Researcher: The target is a bacterial cupin type-2 domain-containing protein, with this sequence: MAGNTIISNHKFMKKYYLGNIEKETEENENFRKVIWTGEHSQLVLMSLPVGCDIGVETHPHVDQFFRVESGEGKVIIDGEEMEFSDNFAFIVPAGAEHNVINTGDKELKLYTIYSPANHIDGRIHKTKEEAEGDTEDEEFGHSV

The starting minibinder is: QYYTAQEYERILMRWLLRLQPYLAELEQRARRAGGEEKQKLEKRAAATRKRIAELKEQLAEVRAVIRQEQRQQQQQQ

Backbone model:
């Protein structure tokens, strides 16, 4: 009898992901939305407004894959600027300083896979400002 | 579609094993620092401590589920 509350409230992480990643990425309106977290990788959707960037970052122990579903921009990896558009993919290896910038005229829709996870499971940041203010999530990433 | 309770317990423990030494490092640095650096380190430590507390709460919940499953399994045998 007493155990029903614990069972009804436990929501373990999804063990695997299956979805239409193009549709989910295009429909995402959040700056960052964690949609799946595993023991060795993490799938995250991002939407960048015109002129927005992710911000300069270095992940000492995380490789990061990006796939652009819609939009145009540039990635800067260790000072090297490279342009991208629809259907481009790029990988930022652990230790590389990087930024991703929306240089197009519409929202930049992409998904990314961190290996391993860099964000708290289930986090949603509606805007870049909200993401920058989430110290708990930033420190989780720094602890990787 | 979801991890079992045992699998999720292992994942939570892995995260705690990473975060607890990280917190200890932040706290040590904060004790040695002064001024604005100390305040920044204390804010970072507080955020890390909050996450650890959340994970420990989740760990207690998942362990209760494991115990309940074991009791139910024993009652069926």
């Amino acid at each position: 009898m007493a155990g029903n509350t614990i069972i009804s409230n436990h929501k373990f992480m999804k063990k695997y992901y299956l979805g239409n990643i193009e549709k989910e990425t295009e429909e995402n309106e959040n700056f960052r939305k964690v949609i799946w977290t595993g023991e060795h990788s993490q799938l995250v959707l991002m939407s960048l407004p015109v002129g927005c960037d992710i911000g300069v970052e270095t992940h000492p122990h995380v490789d990061q894959f990006f796939r652009v579903e819609s939009g145009e921009g540039k990635v800067i990896i260790d000072g090297e600027e490279m342009e991208f558009s629809d259907n481009f993919a790029f990988i930022v290896p652990a230790g590389a300083e990087h930024n991703v910038i929306n240089t197009g005229d519409k929202e930049l829709k992409l998904y990314t896979i961190y290996s391993p996870a860099n964000h708290i499971d289930g986090r949603i940041h509606k805007t870049k400002e909200e993401a920058e203010g989430d110290t708990e999530d930033e420190e989780f990433g720094h602890s990787v | 579609q979801y991890y079992t309770a045992q699998e999720y317990e292992r994942i939570l423990m892995r995260w705690l094993l990473r975060l607890q030494p990280y917190l200890a490092e932040l706290e040590q640095r904060a004790r040695r620092a002064g001024g604005e650096e100390k305040q920044k380190l204390e804010k970072r430590a507080a955020a890390t401590r909050k996450r650890i507390a959340e994970l420990k709460e989740q760990l207690a919940e998942v362990r209760a589920v494991i115990r309940q499953e074991q009791r139910q399994q024993q009652q069926q045998q």

Modeller: Every structure and outcome here is computed, not measured.

Researcher: What happens on changing the binder's alanine 5 to isoleucine?

Modeller: It is predicted to diminish binding sharply. Ala5, in the first helix, rests against target Phe12. Isoleucine meets target Ile7 instead, and binder Tyr2 and Val62 also lose Phe12, suggesting that extra bulk disrupts the fit around that ring.

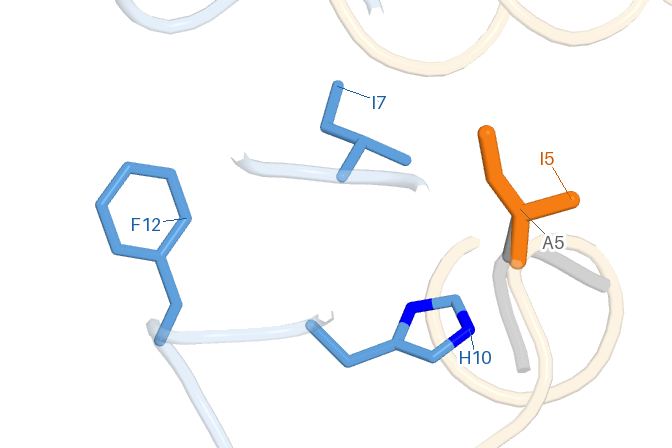
Alanine 5 to isoleucine near target Ile7, His10 and Phe12, with the old side chain gray, the new one orange and target residues blue. These views use one predicted model apiece and draw its polar contacts as dashes; the discussion ignores those that don't recur across predictions.

Researcher: And isoleucine 11 to alanine, in the same helix?

Modeller: Predicted binding falls steeply. Ile11 lies against target Met13 and Glu39, whereas the alanine candidate cannot be placed reliably on the target. A methyl group may be too small to fill that space.

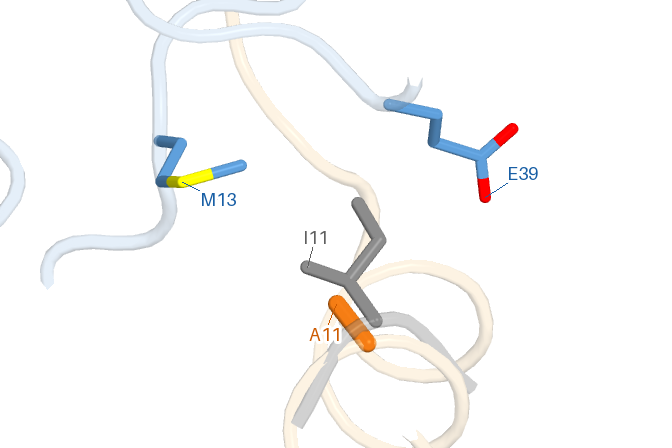
Isoleucine 11 to alanine, laid onto the earlier pose, with target Met13 and Glu39.

Researcher: What about tyrosine 22 to tryptophan?

Modeller: Predicted binding stays about level, so tyrosine remains. Both rings, further along the first helix, hydrogen-bond to target Glu139 and touch His142 and Ser143. Either aromatic donor seems to serve.

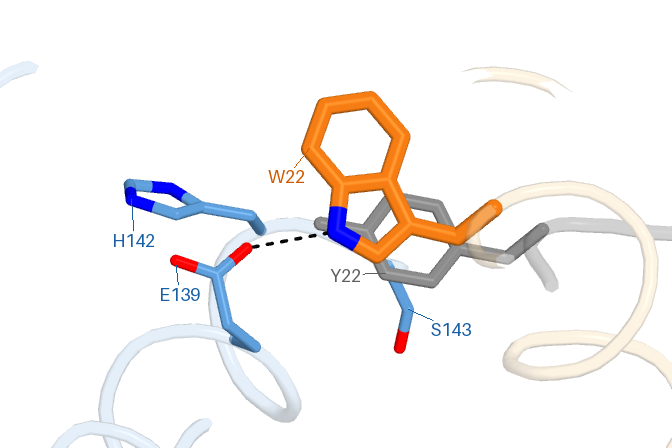
Tyrosine 22 to tryptophan beside target Glu139, His142 and Ser143.

Researcher: Suppose we combine tyrosine 2 to glutamine with lysine 43 to isoleucine.

Modeller: The pair makes little predicted difference and is not kept. In the binder's opening loop, glutamine retains tyrosine's contact with target Phe12 but loses Lys14. Position 43, in the second helix, only grazes target Thr135 either way.

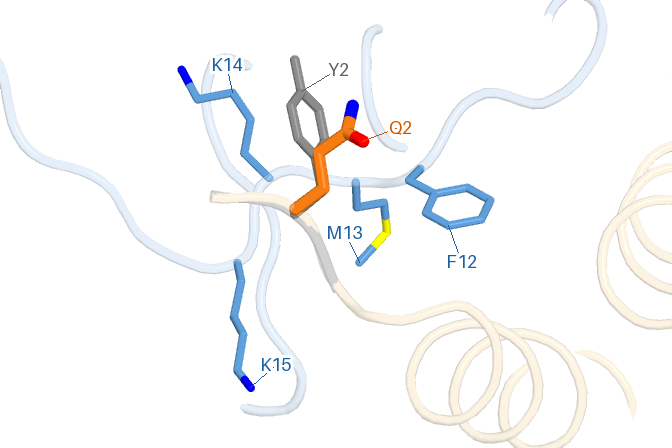
Tyrosine 2 to glutamine with target Phe12, Met13, Lys14 and Lys15.

Researcher: How about tyrosine 2 to histidine with arginine 14 to tyrosine?

Modeller: Together they are predicted to diminish binding. Histidine keeps target Phe12 and Lys14 and adds Lys11. Position 14, in the first helix, goes from brushing target Glu39 and His40 to brushing Pro116. Binder Arg18 loses target Phe140 and its hydrogen bond to Ser143, which may explain the decline, though neither change can be singled out.

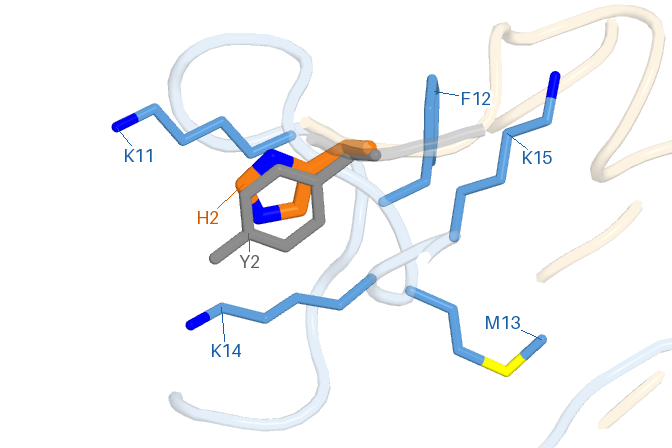
Tyrosine 2 to histidine with target Lys11, Phe12 and Lys14.

Researcher: What does tyrosine 8 to glutamate do?

Modeller: It is predicted to boost binding, and this becomes the best design so far. Tyr8, in the first helix, leans on target Phe12 and Met13. Glutamate keeps both contacts and adds hydrogen bonds to His10 and the Met13 backbone, while binder Glu61 also bonds to His10. The carboxylate probably satisfies polar groups that tyrosine leaves unused.

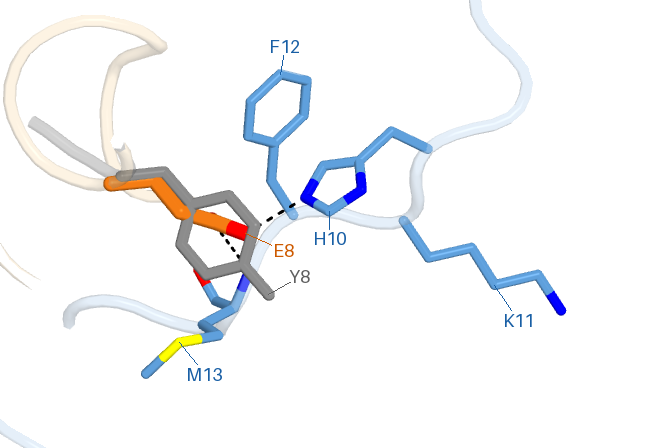
Tyrosine 8 to glutamate among target His10, Lys11, Phe12 and Met13.

Researcher: With Glu8 in place, what about threonine 4 to phenylalanine?

Modeller: That is predicted to diminish binding greatly, leaving no dependable pose. Thr4 only skims target Phe12, so its contacts don't explain the result. Threonine often caps the start of a helix, and losing that role could matter here.

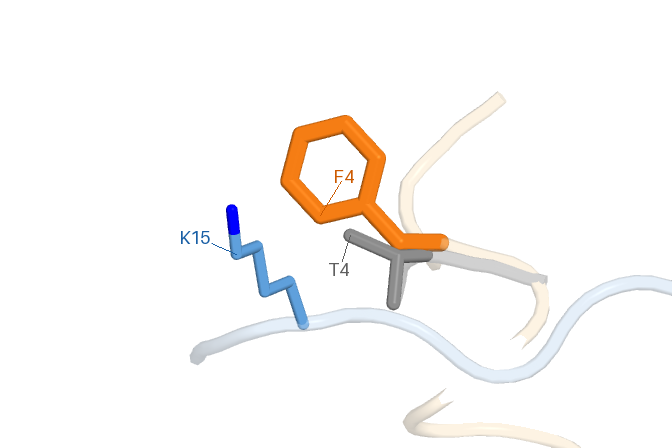
Threonine 4 to phenylalanine near target Lys15.

Researcher: And its loop neighbour, tyrosine 3 to aspartate?

Modeller: A large drop in binding is predicted, and the placement becomes uncertain. Tyr3 pairs its backbone with that of target Met13 and lies along Met13, Lys14 and Lys15. Short, charged aspartate presumably cannot replace the ring's broad surface.

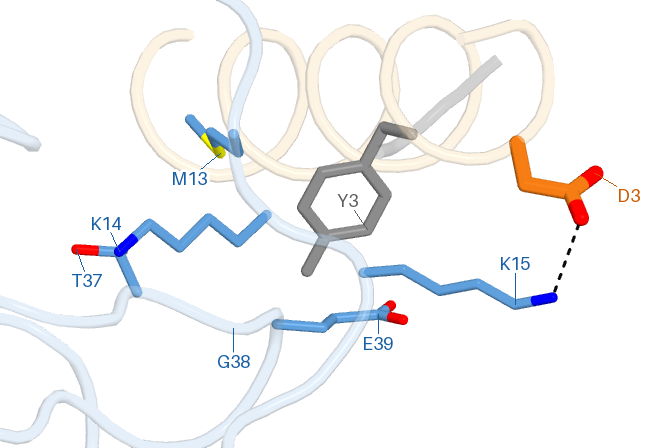
Tyrosine 3 to aspartate with target Met13, Lys14, Lys15 and Glu39.

Researcher: How does leucine 19 to alanine fare?

Modeller: It is predicted to diminish binding. Leu19 reaches from the first helix to target Phe140, while alanine merely brushes Ser143, and binder Arg18 loses its hold on that serine. The target's ring appears to need a larger hydrophobic partner.

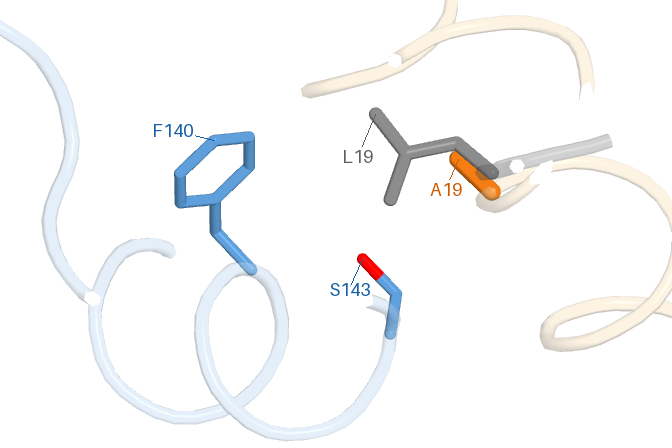
Leucine 19 to alanine beside target Phe140 and Ser143.

Researcher: In the second helix, what about arginine 51 to valine with glutamate 54 to lysine?

Modeller: The pair is predicted to boost binding, and both changes join Glu8 in the best design so far. Valine keeps arginine's contact with target Glu136 but gives up Ile120. Glu54 puts a negative charge near Glu136, whereas lysine forms a salt bridge with it, as binder Lys50 loses its own. Binder Arg14 also gains a bridge to target Glu39, and Arg18 a bond to the Ser143 backbone. Relief of repulsion is a plausible cause, but neither change is isolated.

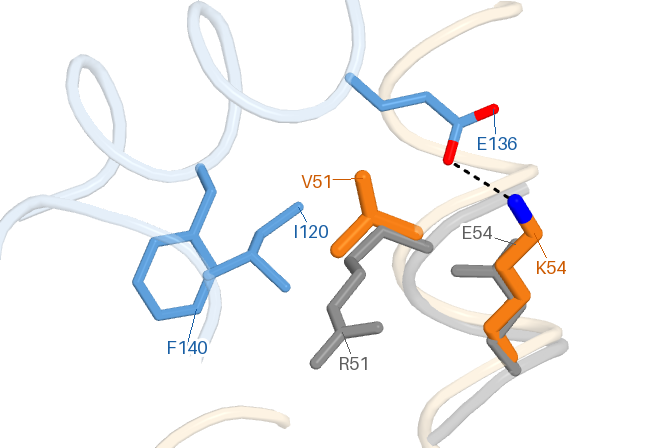
Arginine 51 to valine and glutamate 54 to lysine with target Ile120, Glu136 and Phe140.

Researcher: From there, what about threonine 4 to valine with arginine 44 to lysine?

Modeller: This candidate is predicted to diminish binding. Valine loses the faint contact with target Phe12, while lysine, in the second helix, preserves the salt bridge to target Glu139. Binder Arg18 loses its hydrogen bonds to target Ser143. Valine lacks a helix-capping hydroxyl, but either change could be responsible.

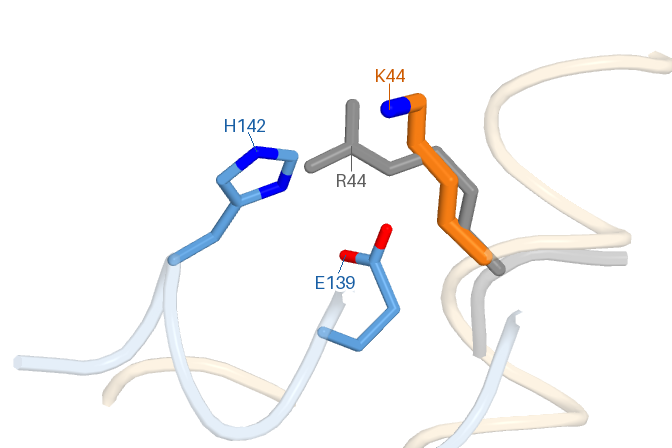
Arginine 44 to lysine near target Glu139 and His142.

Researcher: And glutamate 8 to methionine with isoleucine 11 to aspartate?

Modeller: They are predicted to diminish binding severely, and no trustworthy pose emerges. Methionine cannot reproduce Glu8's hydrogen bonds to target His10 and Met13, and aspartate would put a negative charge where Ile11 meets target Glu39. Either or both could matter.

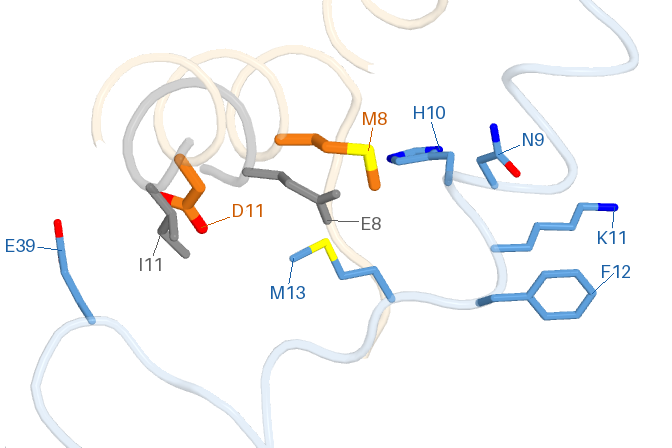
Glutamate 8 to methionine and isoleucine 11 to aspartate with target His10, Phe12, Met13 and Glu39.

Researcher: What if we take glutamate 8 to tyrosine and valine 51 to arginine?

Modeller: Restoring these starting residues is predicted to diminish binding. Tyrosine still touches target Phe12 and Met13 but lacks glutamate's hydrogen bonds. Arginine reaches target Ile120 and Phe140 and bridges to Glu136, yet sits near the like charge of Arg123. The loss fits the earlier preference for Glu8, leaving arginine's share unclear.

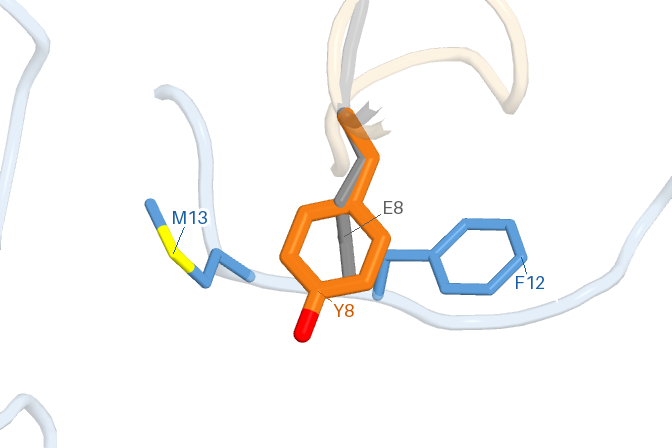
Glutamate 8 to tyrosine, with the old binder laid onto the new pose, beside target Phe12 and Met13.

Researcher: What about isoleucine 11 to threonine?

Modeller: Binding is expected to be much the same, and isoleucine stays. The side chain's contact shifts from target Glu39 to Met13. Given the alanine result, a branched shape may matter more here than being wholly hydrophobic.

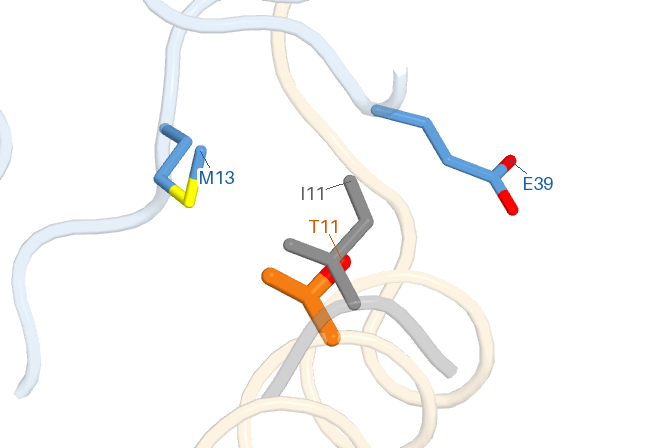
Isoleucine 11 to threonine with target Met13 and Glu39.

Researcher: And leucine 26 to methionine?

Modeller: Predicted binding hardly moves, so leucine remains. Either side chain, late in the first helix, only just reaches target Glu139, suggesting a peripheral position.

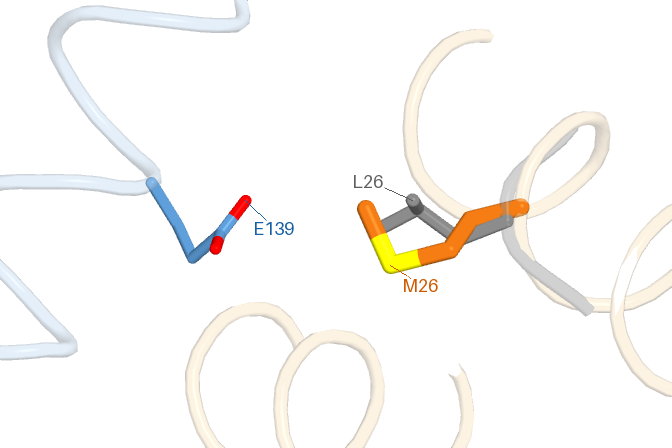
Leucine 26 to methionine near target Glu139.

Researcher: How about lysine 54 to arginine with arginine 71 to tyrosine?

Modeller: The prediction is essentially unchanged, and neither is adopted. Arg54 lacks lysine's salt bridge to target Glu136. Position 71, late in the second helix, goes from no lasting contact to grazing target Gly3. The bridge may therefore matter less than avoiding a negative charge at 54.

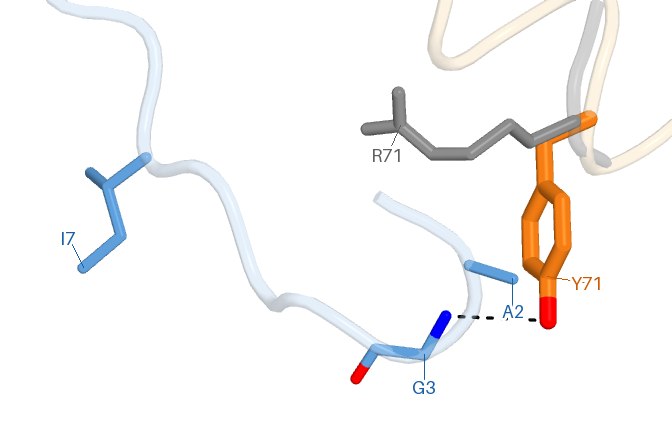
Arginine 71 to tyrosine near target Ala2, Gly3 and Ile7.

Researcher: What about tyrosine 2 to glutamate with tyrosine 3 to aspartate?

Modeller: These are predicted to diminish binding. Glu2 loses target Phe12 and Lys14. Asp3 forms a salt bridge with target Lys15 but gives up tyrosine's side-chain contacts and backbone pairing, and binder Gln1 and Glu7 lose their bonds to Lys15. The new bridge seems a poor trade. The contacts don't explain why the drop is smaller than with Asp3 alone on an earlier design.

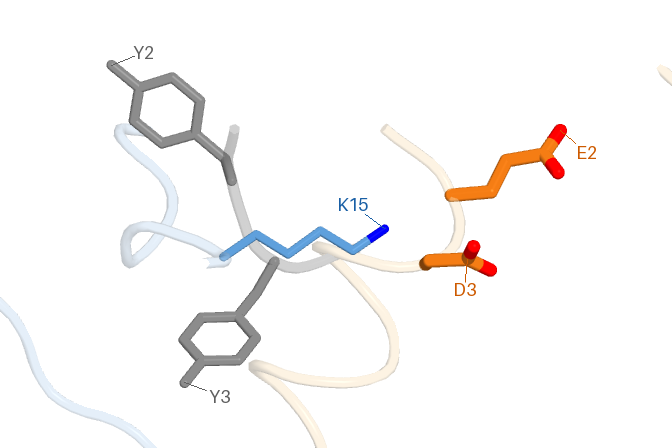
Tyrosine 2 to glutamate and tyrosine 3 to aspartate, with the old binder laid onto the new pose, near target Lys15.

Researcher: Which design is best overall?

Modeller: The one carrying tyrosine 8 to glutamate, arginine 51 to valine and glutamate 54 to lysine. It is predicted to bind far better than the start, with a confidently modelled interface: QYYTAQEEERILMRWLLRLQPYLAELEQRARRAGGEEKQKLEKRAAATRKVIAKLKEQLAEVRAVIRQEQRQQQQQQ

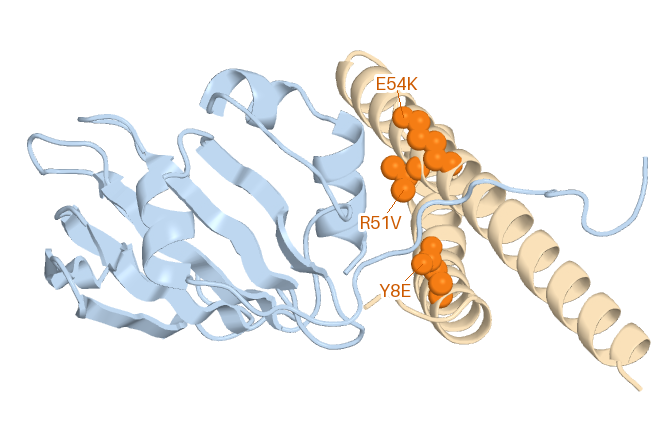
The final complex, with the target pale blue, the binder pale orange and side chains that differ from the start as orange spheres.

Researcher: So what does this target want from a binder?

Modeller: Along the target's loop from His10 to Lys15, the predictions favor backbone pairing from binder Gln1 and Tyr3, with the Tyr3 ring retained. They favor small Ala5 against target Phe12, threonine at 4, glutamate at 8 for hydrogen bonds, and branched isoleucine or threonine at 11.

Around the target's Glu136 to Ser143, they favor hydrophobic Leu19 beside Trp15 on Phe140, Arg18 bonding to Ser143, and an aromatic donor at 22. In the best design, binder Arg10 and Arg14 meet target Glu39, Arg44 meets Glu139, and Val51 and Lys54 face Glu136.

The predictions argue against bulk at binder positions 4 and 5, alanine at 11 or 19, aspartate at 3 and, less certainly, a negative charge at 11 or 54.